# Nanobody mutants against a Pseudomonas PrtN family protein

A glutamine near the C-terminus marked the modelled site on the target, a Pseudomonas protein of the pyocin activator PrtN family. It lay between two loops of the starting binder, a 126-residue nanobody. All structures and effects on binding described here were computational predictions, not measurements.

Target sequence: MSETLDQLRQEWPTAHPTLAAVRERYFSHLGSDRALIRRINSGTIPLKFHRTGGTRQGTAFVYLRDLAEYLDSIQKQAA

Starting nanobody: QVQLVESGGGLVQAGGSLRLSCAVSGRTSSLLAMGWFRQAPGKEREFVAGINLIGGKTYVADSAKGRFTISRDNAKNSVYLQMDSLKPEDTALYYCAATTRLIQRWSDLESAADYWGQGTQVTVSS

A model of the two together, with the target as the first chain:
Amino acid sequence: MSETLDQLRQEWPTAHPTLAAVRERYFSHLGSDRALIRRINSGTIPLKFHRTGGTRQGTAFVYLRDLAEYLDSIQKQAA
Amino acid sequence: QVQLVESGGGLVQAGGSLRLSCAVSGRTSSLLAMGWFRQAPGKEREFVAGINLIGGKTYVADSAKGRFTISRDNAKNSVYLQMDSLKPEDTALYYCAATTRLIQRWSDLESAADYWGQGTQVTVSS
């Protein structure tokens, strides 16, 4: 966990990049932010995100600590 | 855009060791995972080991667990497969592969790989 988070902190200038920036970097196969949000909401991608001001109109963002937790949770199995 | 070149293969006696290298060139910052595959004549290509390039976490297939280690050197843009205690069954053409996609499971790497090397032959004699 700490090694992954340390690498993320070196890559990103903020502790909470926008969900759009996260999608472009790690989920570029998804064509839209809405596609990523759908998969997060369904549980297919267990990544937490938040919105500024806590409202539906706020900008979606992701804390690097939560991104690191997600990245550490995947690829534990071959199948 | 990205090129992968394997090296380090050769002929070795059973019980011996080899270190394979996969040199990565081009726009390497887009890569999220890399791995090694192998294919013996008449067999399906199989996953050997993988490395997550964000956190450096690794996974080694059961057939190679305890004997093979995957690692990386970011300064040299290279990924390595250290192969110890080699067996005749390890004889195969070894390929490195890389993906720009975030994969959930290592079984996804083969279909998700955007780039493949040409392969390096490993032959283990008895």

Residues were numbered sequentially along each chain, without an antibody numbering scheme. The glutamine, target Gln75, met the nanobody's CDR2 and CDR3. Beside it, target Tyr26, Phe27, Tyr70, Leu71 and Ile74 formed a hydrophobic patch, and a tail ran on to Ala79. Each mutant was made from, and compared with, the best design so far, called the template.

## The hydrophobic patch and its borders

The L32K/I103L mutant was predicted to bind more weakly than the template. Binder Leu32 in CDR1 had rested against target Tyr26, while binder Ile103 in CDR3 lay against target Gln75 and hydrogen-bonded to it through the backbone. A charge beside the ring or altered branching in CDR3 might have been responsible, but the mutant could not be placed reliably.

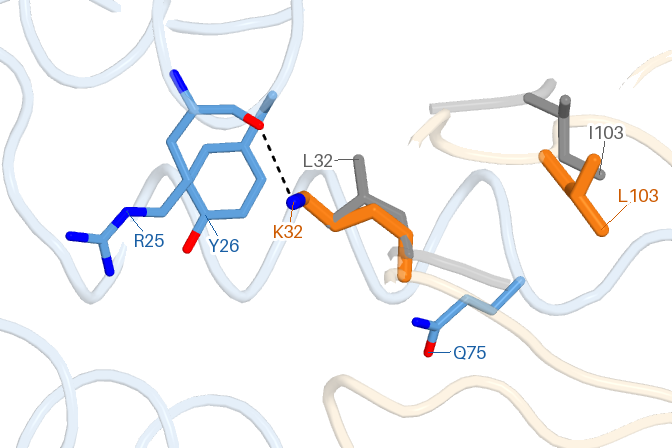
L32K and I103L near target Arg25, Tyr26 and Gln75, with old side chains in gray, new ones in orange and target residues in blue. The close-ups each come from a single predicted structure, whose polar contacts are dashed; a bond that most other predictions lack is treated as absent in the text.

With S29T, G56A and L102P, predicted binding went down. Binder Ser29 had made a backbone hydrogen bond to target Arg25, Gly56 had grazed target Gln7, and Leu102 had spanned the hydrophobic patch. No dependable complex emerged. Proline, which shortens the side chain and removes the backbone NH, was a plausible but unproven cause.

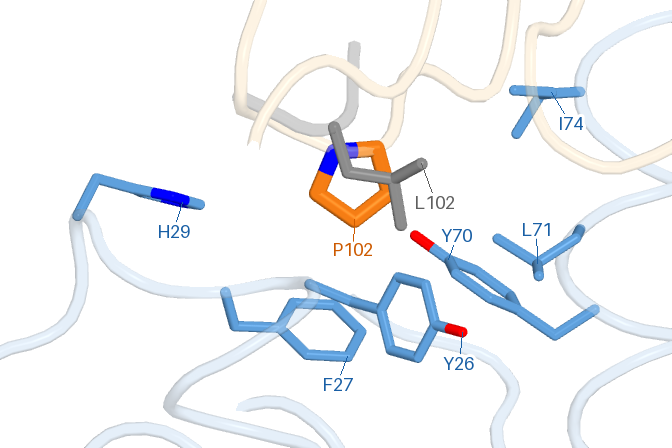
L102P beside target Tyr26, Phe27, Tyr70, Leu71 and Ile74.

Carrying Q104L, W106F and A112S, the binder formed a weaker predicted interaction than the template. The side chains of binder Gln104 and Trp106 had hydrogen-bonded to target Tyr70 and the Gln75 backbone, respectively, which neither leucine nor phenylalanine can do. Binder Ala112 had made no stable contact. The mutant's position remained uncertain.

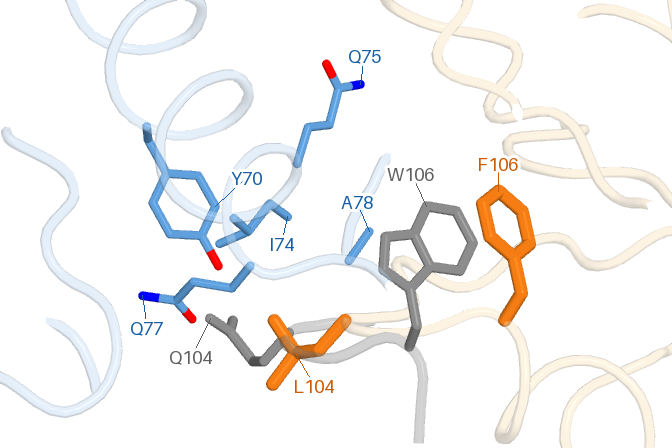
Q104L and W106F near target Tyr70, Ile74, Gln75 and Gln77.

Modelled engagement of the target by the L53H/R105S mutant waned. Binder Leu53 had only brushed target Gln7, and Arg105 had leaned on the target's terminal Ala79. These peripheral contacts offered little explanation, and no reliable arrangement was found.

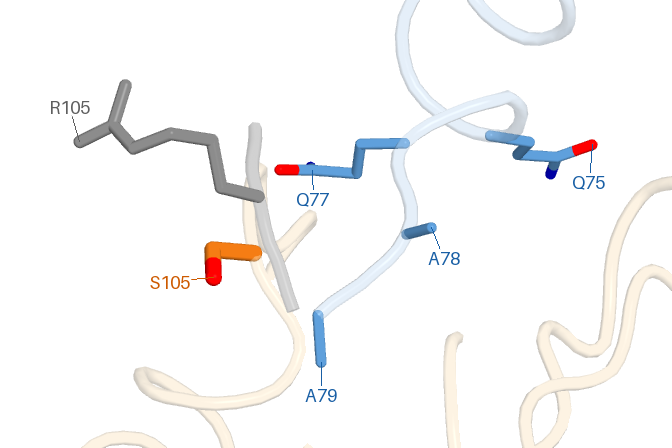
R105S beside target Gln77, Ala78 and Ala79.

## CDR2 and the flanking contacts

Together, S29K, I54R and G55S greatly decreased predicted affinity. Binder Ile54 had sat against target Leu8 and Leu71, with its backbone bonded to Gln7, and Gly55 had skimmed the target's first helix. The mutant had no trustworthy placement. It may have suffered from bringing arginine to a nonpolar surface, or lysine close to the like charge of target Arg25.

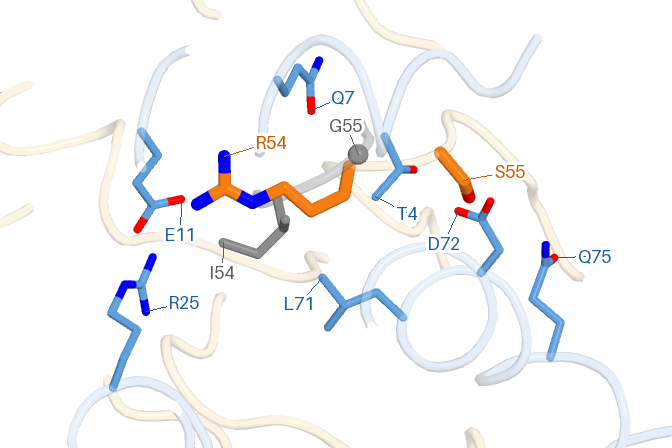
I54R and G55S near target Thr4, Gln7, Leu71 and Asp72.

The G55D/S107D mutant was predicted to bind far more weakly than the template. Binder Gly55 had lain near target Glu3, Thr4 and Gln7, and Ser107 had hydrogen-bonded to the backbone of target Ala78. Repulsion of the new aspartates by target Glu3, Asp72 or the terminal carboxylate was conceivable, although no confident model was available to show it.

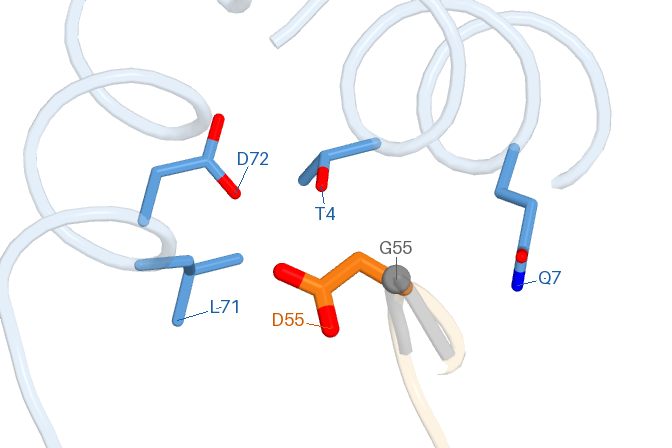
G55D, with the mutant laid onto the template's pose, near target Thr4, Gln7, Leu71 and Asp72.

With L32N and R101Y, computed binding fell, and the binding geometry was unresolved. Binder Leu32 had covered target Tyr26, and Arg101 had lain along target His29. As with lysine earlier, a polar residue at position 32 may have been a poor partner for the ring, but its effect could not be separated from that of R101Y.

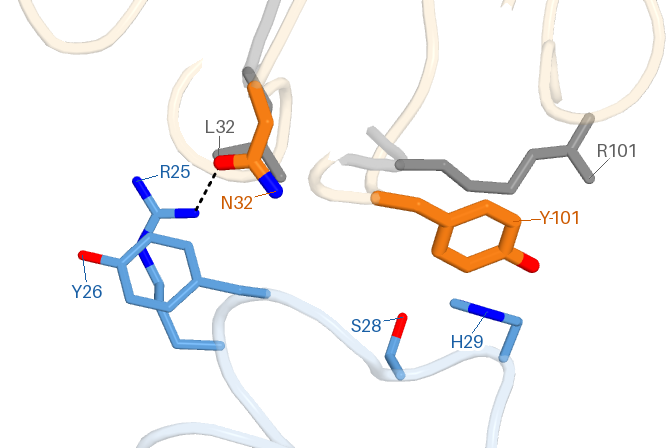
L32N and R101Y near target Arg25, Tyr26 and His29.

Bearing I54F and S107N, the binder made a weaker modelled interaction than the template and had no well-defined pose. Phenylalanine kept binder position 54 nonpolar but, like arginine, may have been too large beside target Leu8 and Leu71. Asparagine might also have disturbed the bonds from binder Ser107 to target Ala78.

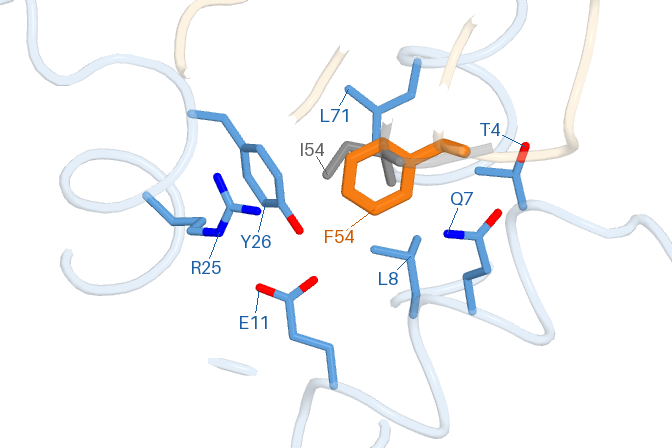
I54F beside target Gln7, Leu8, Tyr26 and Leu71.

Predicted engagement by the G55T/Y59D/R105G mutant diminished. Binder Gly55 had been marginal to the interface, whereas Tyr59 had lain against target Lys76 and Ala78, and Arg105 against Ala79. Replacing both large side chains could have left the target's tail unsupported, but the complex was too uncertain to assign a cause.

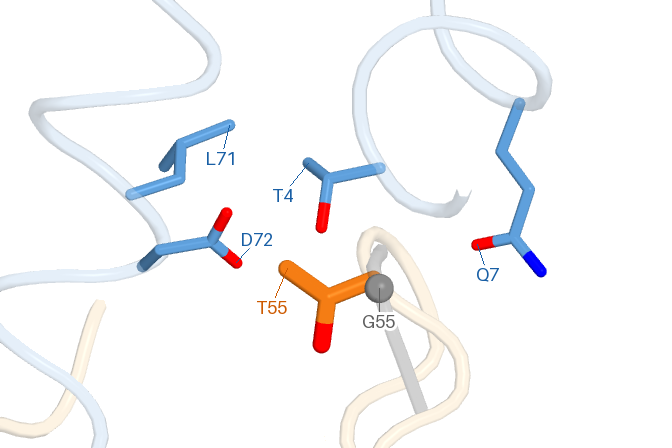
G55T near target Thr4, Gln7, Leu71 and Asp72.

The L53A/G55N/L102F combination lowered computed affinity. Binder Leu53 and Gly55 had made only glancing contacts around target Gln7, whereas Leu102 had been central to the hydrophobic patch. A rigid phenyl ring may have fitted poorly there, though no credible pose was obtained.

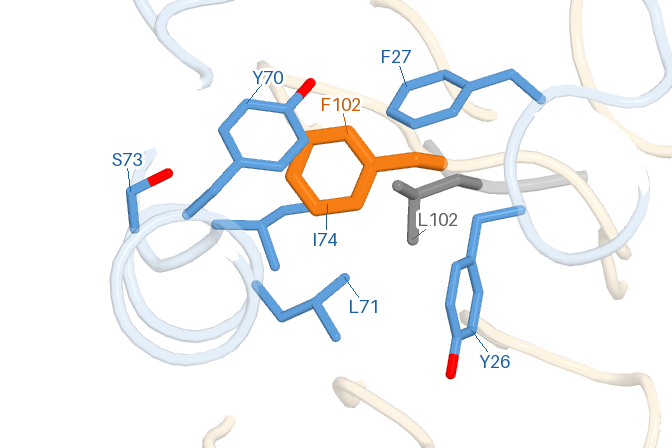
L102F among target Tyr26, Phe27, Tyr70, Leu71 and Ile74.

The G55I/Y59L mutant was predicted to bind less tightly than the template. It added bulk at binder position 55, near target Thr4 and Gln7, and removed the binder ring that had met target Lys76 and Ala78. With no secure placement, the loss went unexplained. The starting nanobody remained the template.

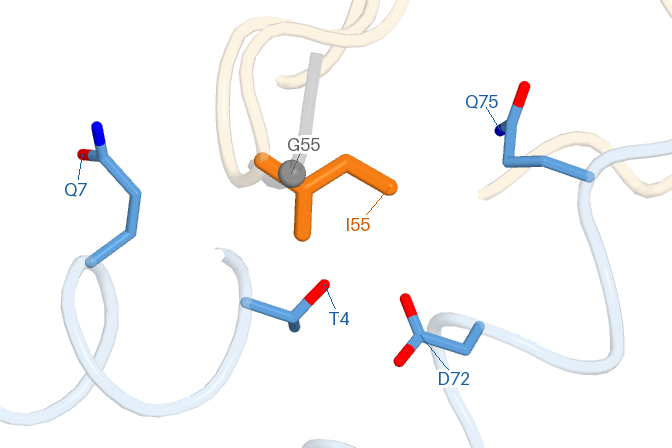
G55I near target Thr4, Gln7, Asp72 and Gln75.

## The surface around target Tyr70 and Ile74

With K57H and Q104Y, predicted binding went up. Binder Tyr104 kept the hydrogen bond to target Tyr70 and added contact with Ile74, while giving up the backbone bond to Gln75. Binder His57 met target Gln75, where lysine had met Asp72, and the binder's Ile54 backbone gained a bond to Gln75. Contacts with the tail loosened, including that of binder Arg105 with target Ala79. Better coverage of Ile74 and Gln75 may have outweighed those losses, and both mutations were carried forward.

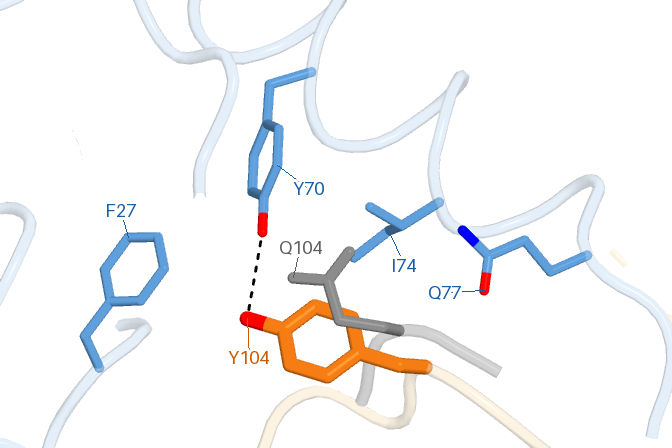
Q104Y beside target Phe27, Tyr70, Ile74 and Gln77.

Carrying L102V and Y104P, the binder formed a weaker predicted interaction than this new template. Binder Val102 stayed in the patch and gained a backbone bond to target Tyr26, but did not reach Ile74. Binder Pro104 lost the bond to target Tyr70 and scarcely met Ile74. Hydrogen bonds from binder Ile54 to target Gln75 and from binder Arg72 to target Gln7 also disappeared. In this setting, the smaller side chains apparently gave up more than they gained.

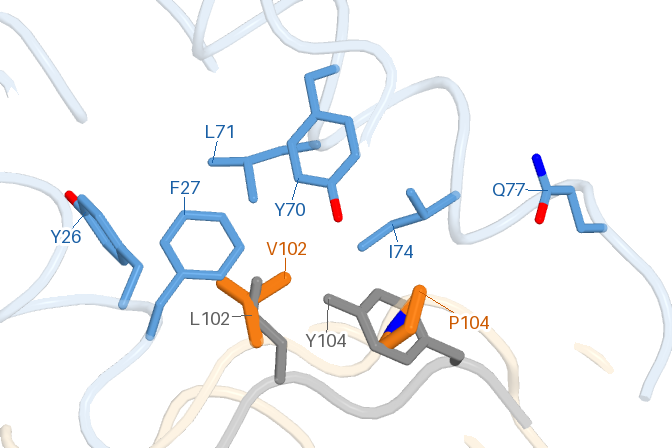
L102V and Y104P near target Tyr26, Phe27, Tyr70, Leu71 and Ile74.

Modelled engagement by the G55T/R101F/Y104P mutant intensified greatly, and the pose shifted. Binder Thr55 settled against target Thr4 and Leu71, replacing the glycine's backbone bond to Gln7. Binder Phe101 extended the contact at target His29 to Phe27, and Pro104 exchanged its predecessor's contacts with target Tyr70 and Ile74 for a backbone bond with Gln75. Binder Asn52 regained a bond to target Gln75, His57 moved to target Asp72, and the backbone bonds of Leu53 and Ile54 were lost.

G55T and Y104P had each appeared in a mutant predicted to be weaker, so their value seemed to depend on their partners and on the pose. No single mutation could be credited, and all three entered the template.

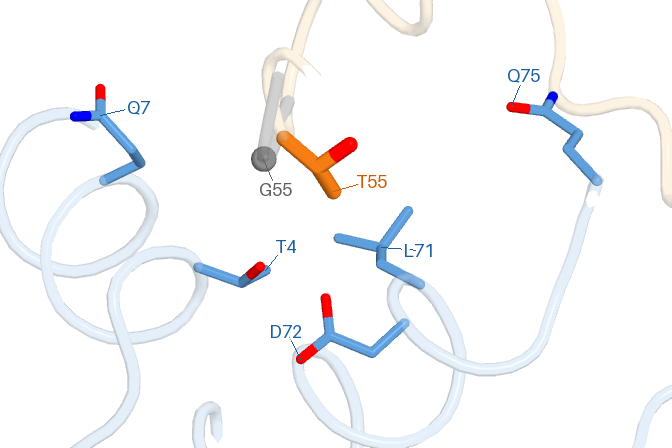
G55T beside target Thr4, Gln7, Leu71 and Asp72.

## The binder's loops along the patch and tail

The L102F/W106F pair sharply decreased predicted affinity, leaving no reliable complex. Binder Leu102 had filled the patch and bonded to the backbone of target Tyr26. Binder Trp106 had lain against target Gln75, bonded to its backbone, and made main-chain bonds with Gln77 and Ala78. Crowding at position 102 and loss of the indole NH at 106 were both consistent with earlier mutants.

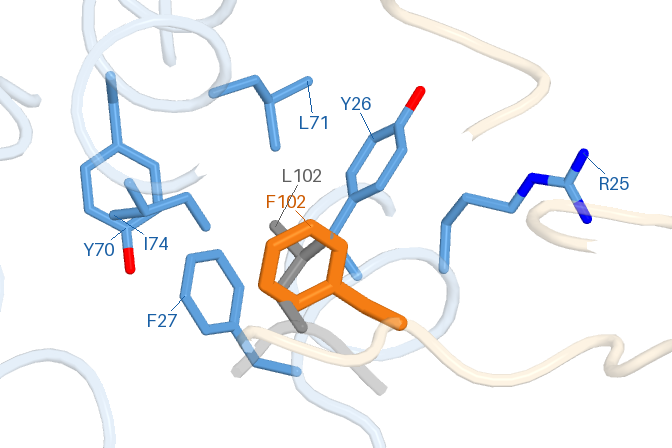
L102F near target Tyr26, Phe27, Tyr70, Leu71 and Ile74.

The Y59I/L102V mutant was predicted to bind more tightly than the template. Binder Ile59 kept contact with target Gln77 and Ala78 but lost Lys76 and the tyrosine's hydrogen bond to Ala78. The target's last two alanines now rested on binder framework residue Phe47, and binder Arg105 and Ser107 released them. Binder Val102 retained the backbone bond and all of the patch except target Ile74, while binder Leu32 gained contact with target Arg25.

A smaller residue at position 59 may have let the tail reach the framework. Since L102V had earlier accompanied a predicted loss, valine appeared acceptable here without being demonstrably beneficial. Both mutations were kept.

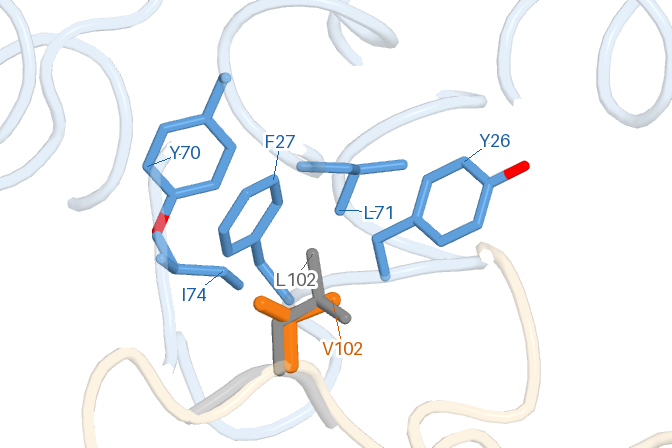
L102V among target Tyr26, Phe27, Tyr70, Leu71 and Ile74.

With S29Y and F101S, computed binding went down. Binder Tyr29 preserved the backbone bond to target Arg25, although binder Leu32 lost contact with that arginine. Binder Ser101 still touched target His29 and added a hydrogen bond to it, and binder Ser107 gained contact with target Ala79. The new bond may have been a poor exchange for a broad ring against the histidine, but S29Y could also have contributed.

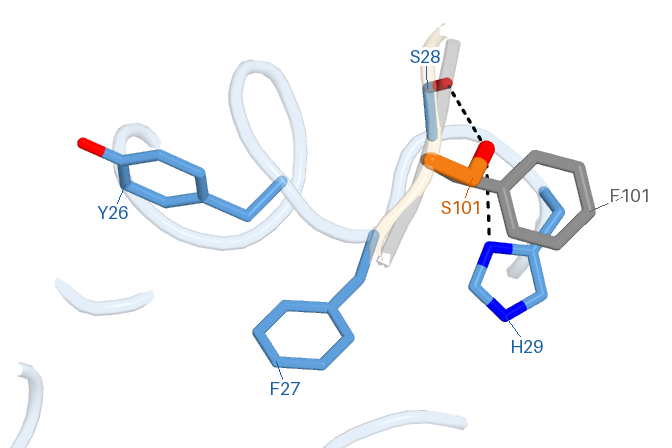
F101S near target Phe27, Ser28 and His29.

Carrying N52S and W106F, the binder formed a far weaker predicted interaction than the template. Binder Ser52 fell short of the hydrogen bond that asparagine had made to target Gln75. Binder Phe106 still touched Gln75 but lost both the bond to its backbone and contact with target Ala78. Binder His57 moved from target Asp72 to bond with the Gln75 backbone, and binder Phe47 lost target Ala79. The rearrangement apparently could not make up for the weakened hold on Gln75, and the template was retained.

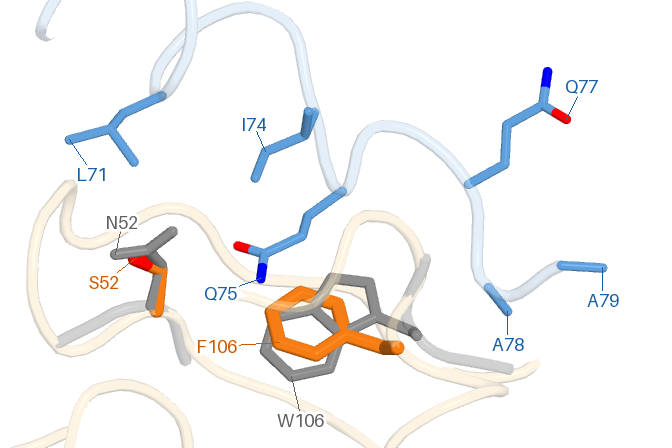
N52S and W106F around target Gln75, Gln77 and Ala78.

## The interface as a whole

The best design was the template established by Y59I/L102V. It differed from the start by G55T, K57H, Y59I, R101F, L102V and Q104P, had a confidently modelled interface, and was predicted to bind far more strongly.

Final nanobody: QVQLVESGGGLVQAGGSLRLSCAVSGRTSSLLAMGWFRQAPGKEREFVAGINLITGHTIVADSAKGRFTISRDNAKNSVYLQMDSLKPEDTALYYCAATTFVIPRWSDLESAADYWGQGTQVTVSS

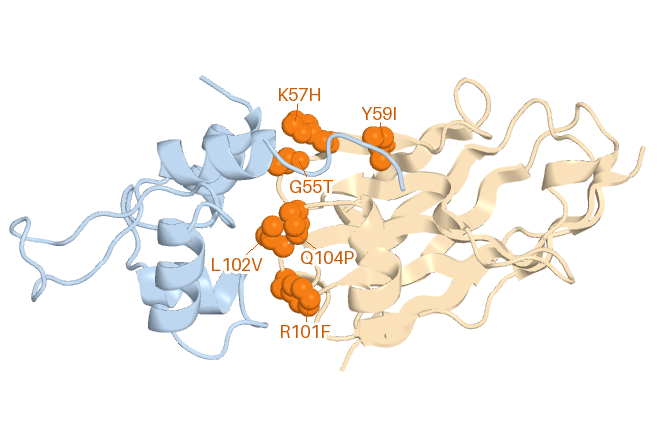
The whole final complex, with the target in pale blue, the binder in pale orange and side chains that differ from the start as orange spheres.

The predictions favored a binder that surrounded target Gln75 with hydrogen bonds, from the side chains of Asn52 and Trp106 and the backbone at positions 103 and 104. They favored leucine or valine at binder position 102, in the patch of target Tyr26, Phe27, Tyr70 and Leu71, with nonpolar Leu32 and Ile54 alongside. At the edges, the preferred combination placed binder Phe101 against target His29, Thr55 against target Thr4 and Leu71, His57 by target Asp72, and Ile59 and Phe47 against the target's tail.

The predictions disfavored mutants with phenylalanine at binder position 106, serine at 52, phenylalanine or proline at 102, larger residues at 54, polar residues at 32, or aspartates at 55 and 107. Because no mutation was tested alone, these preferences were inferences from combinations, and some appeared to depend on the surrounding residues.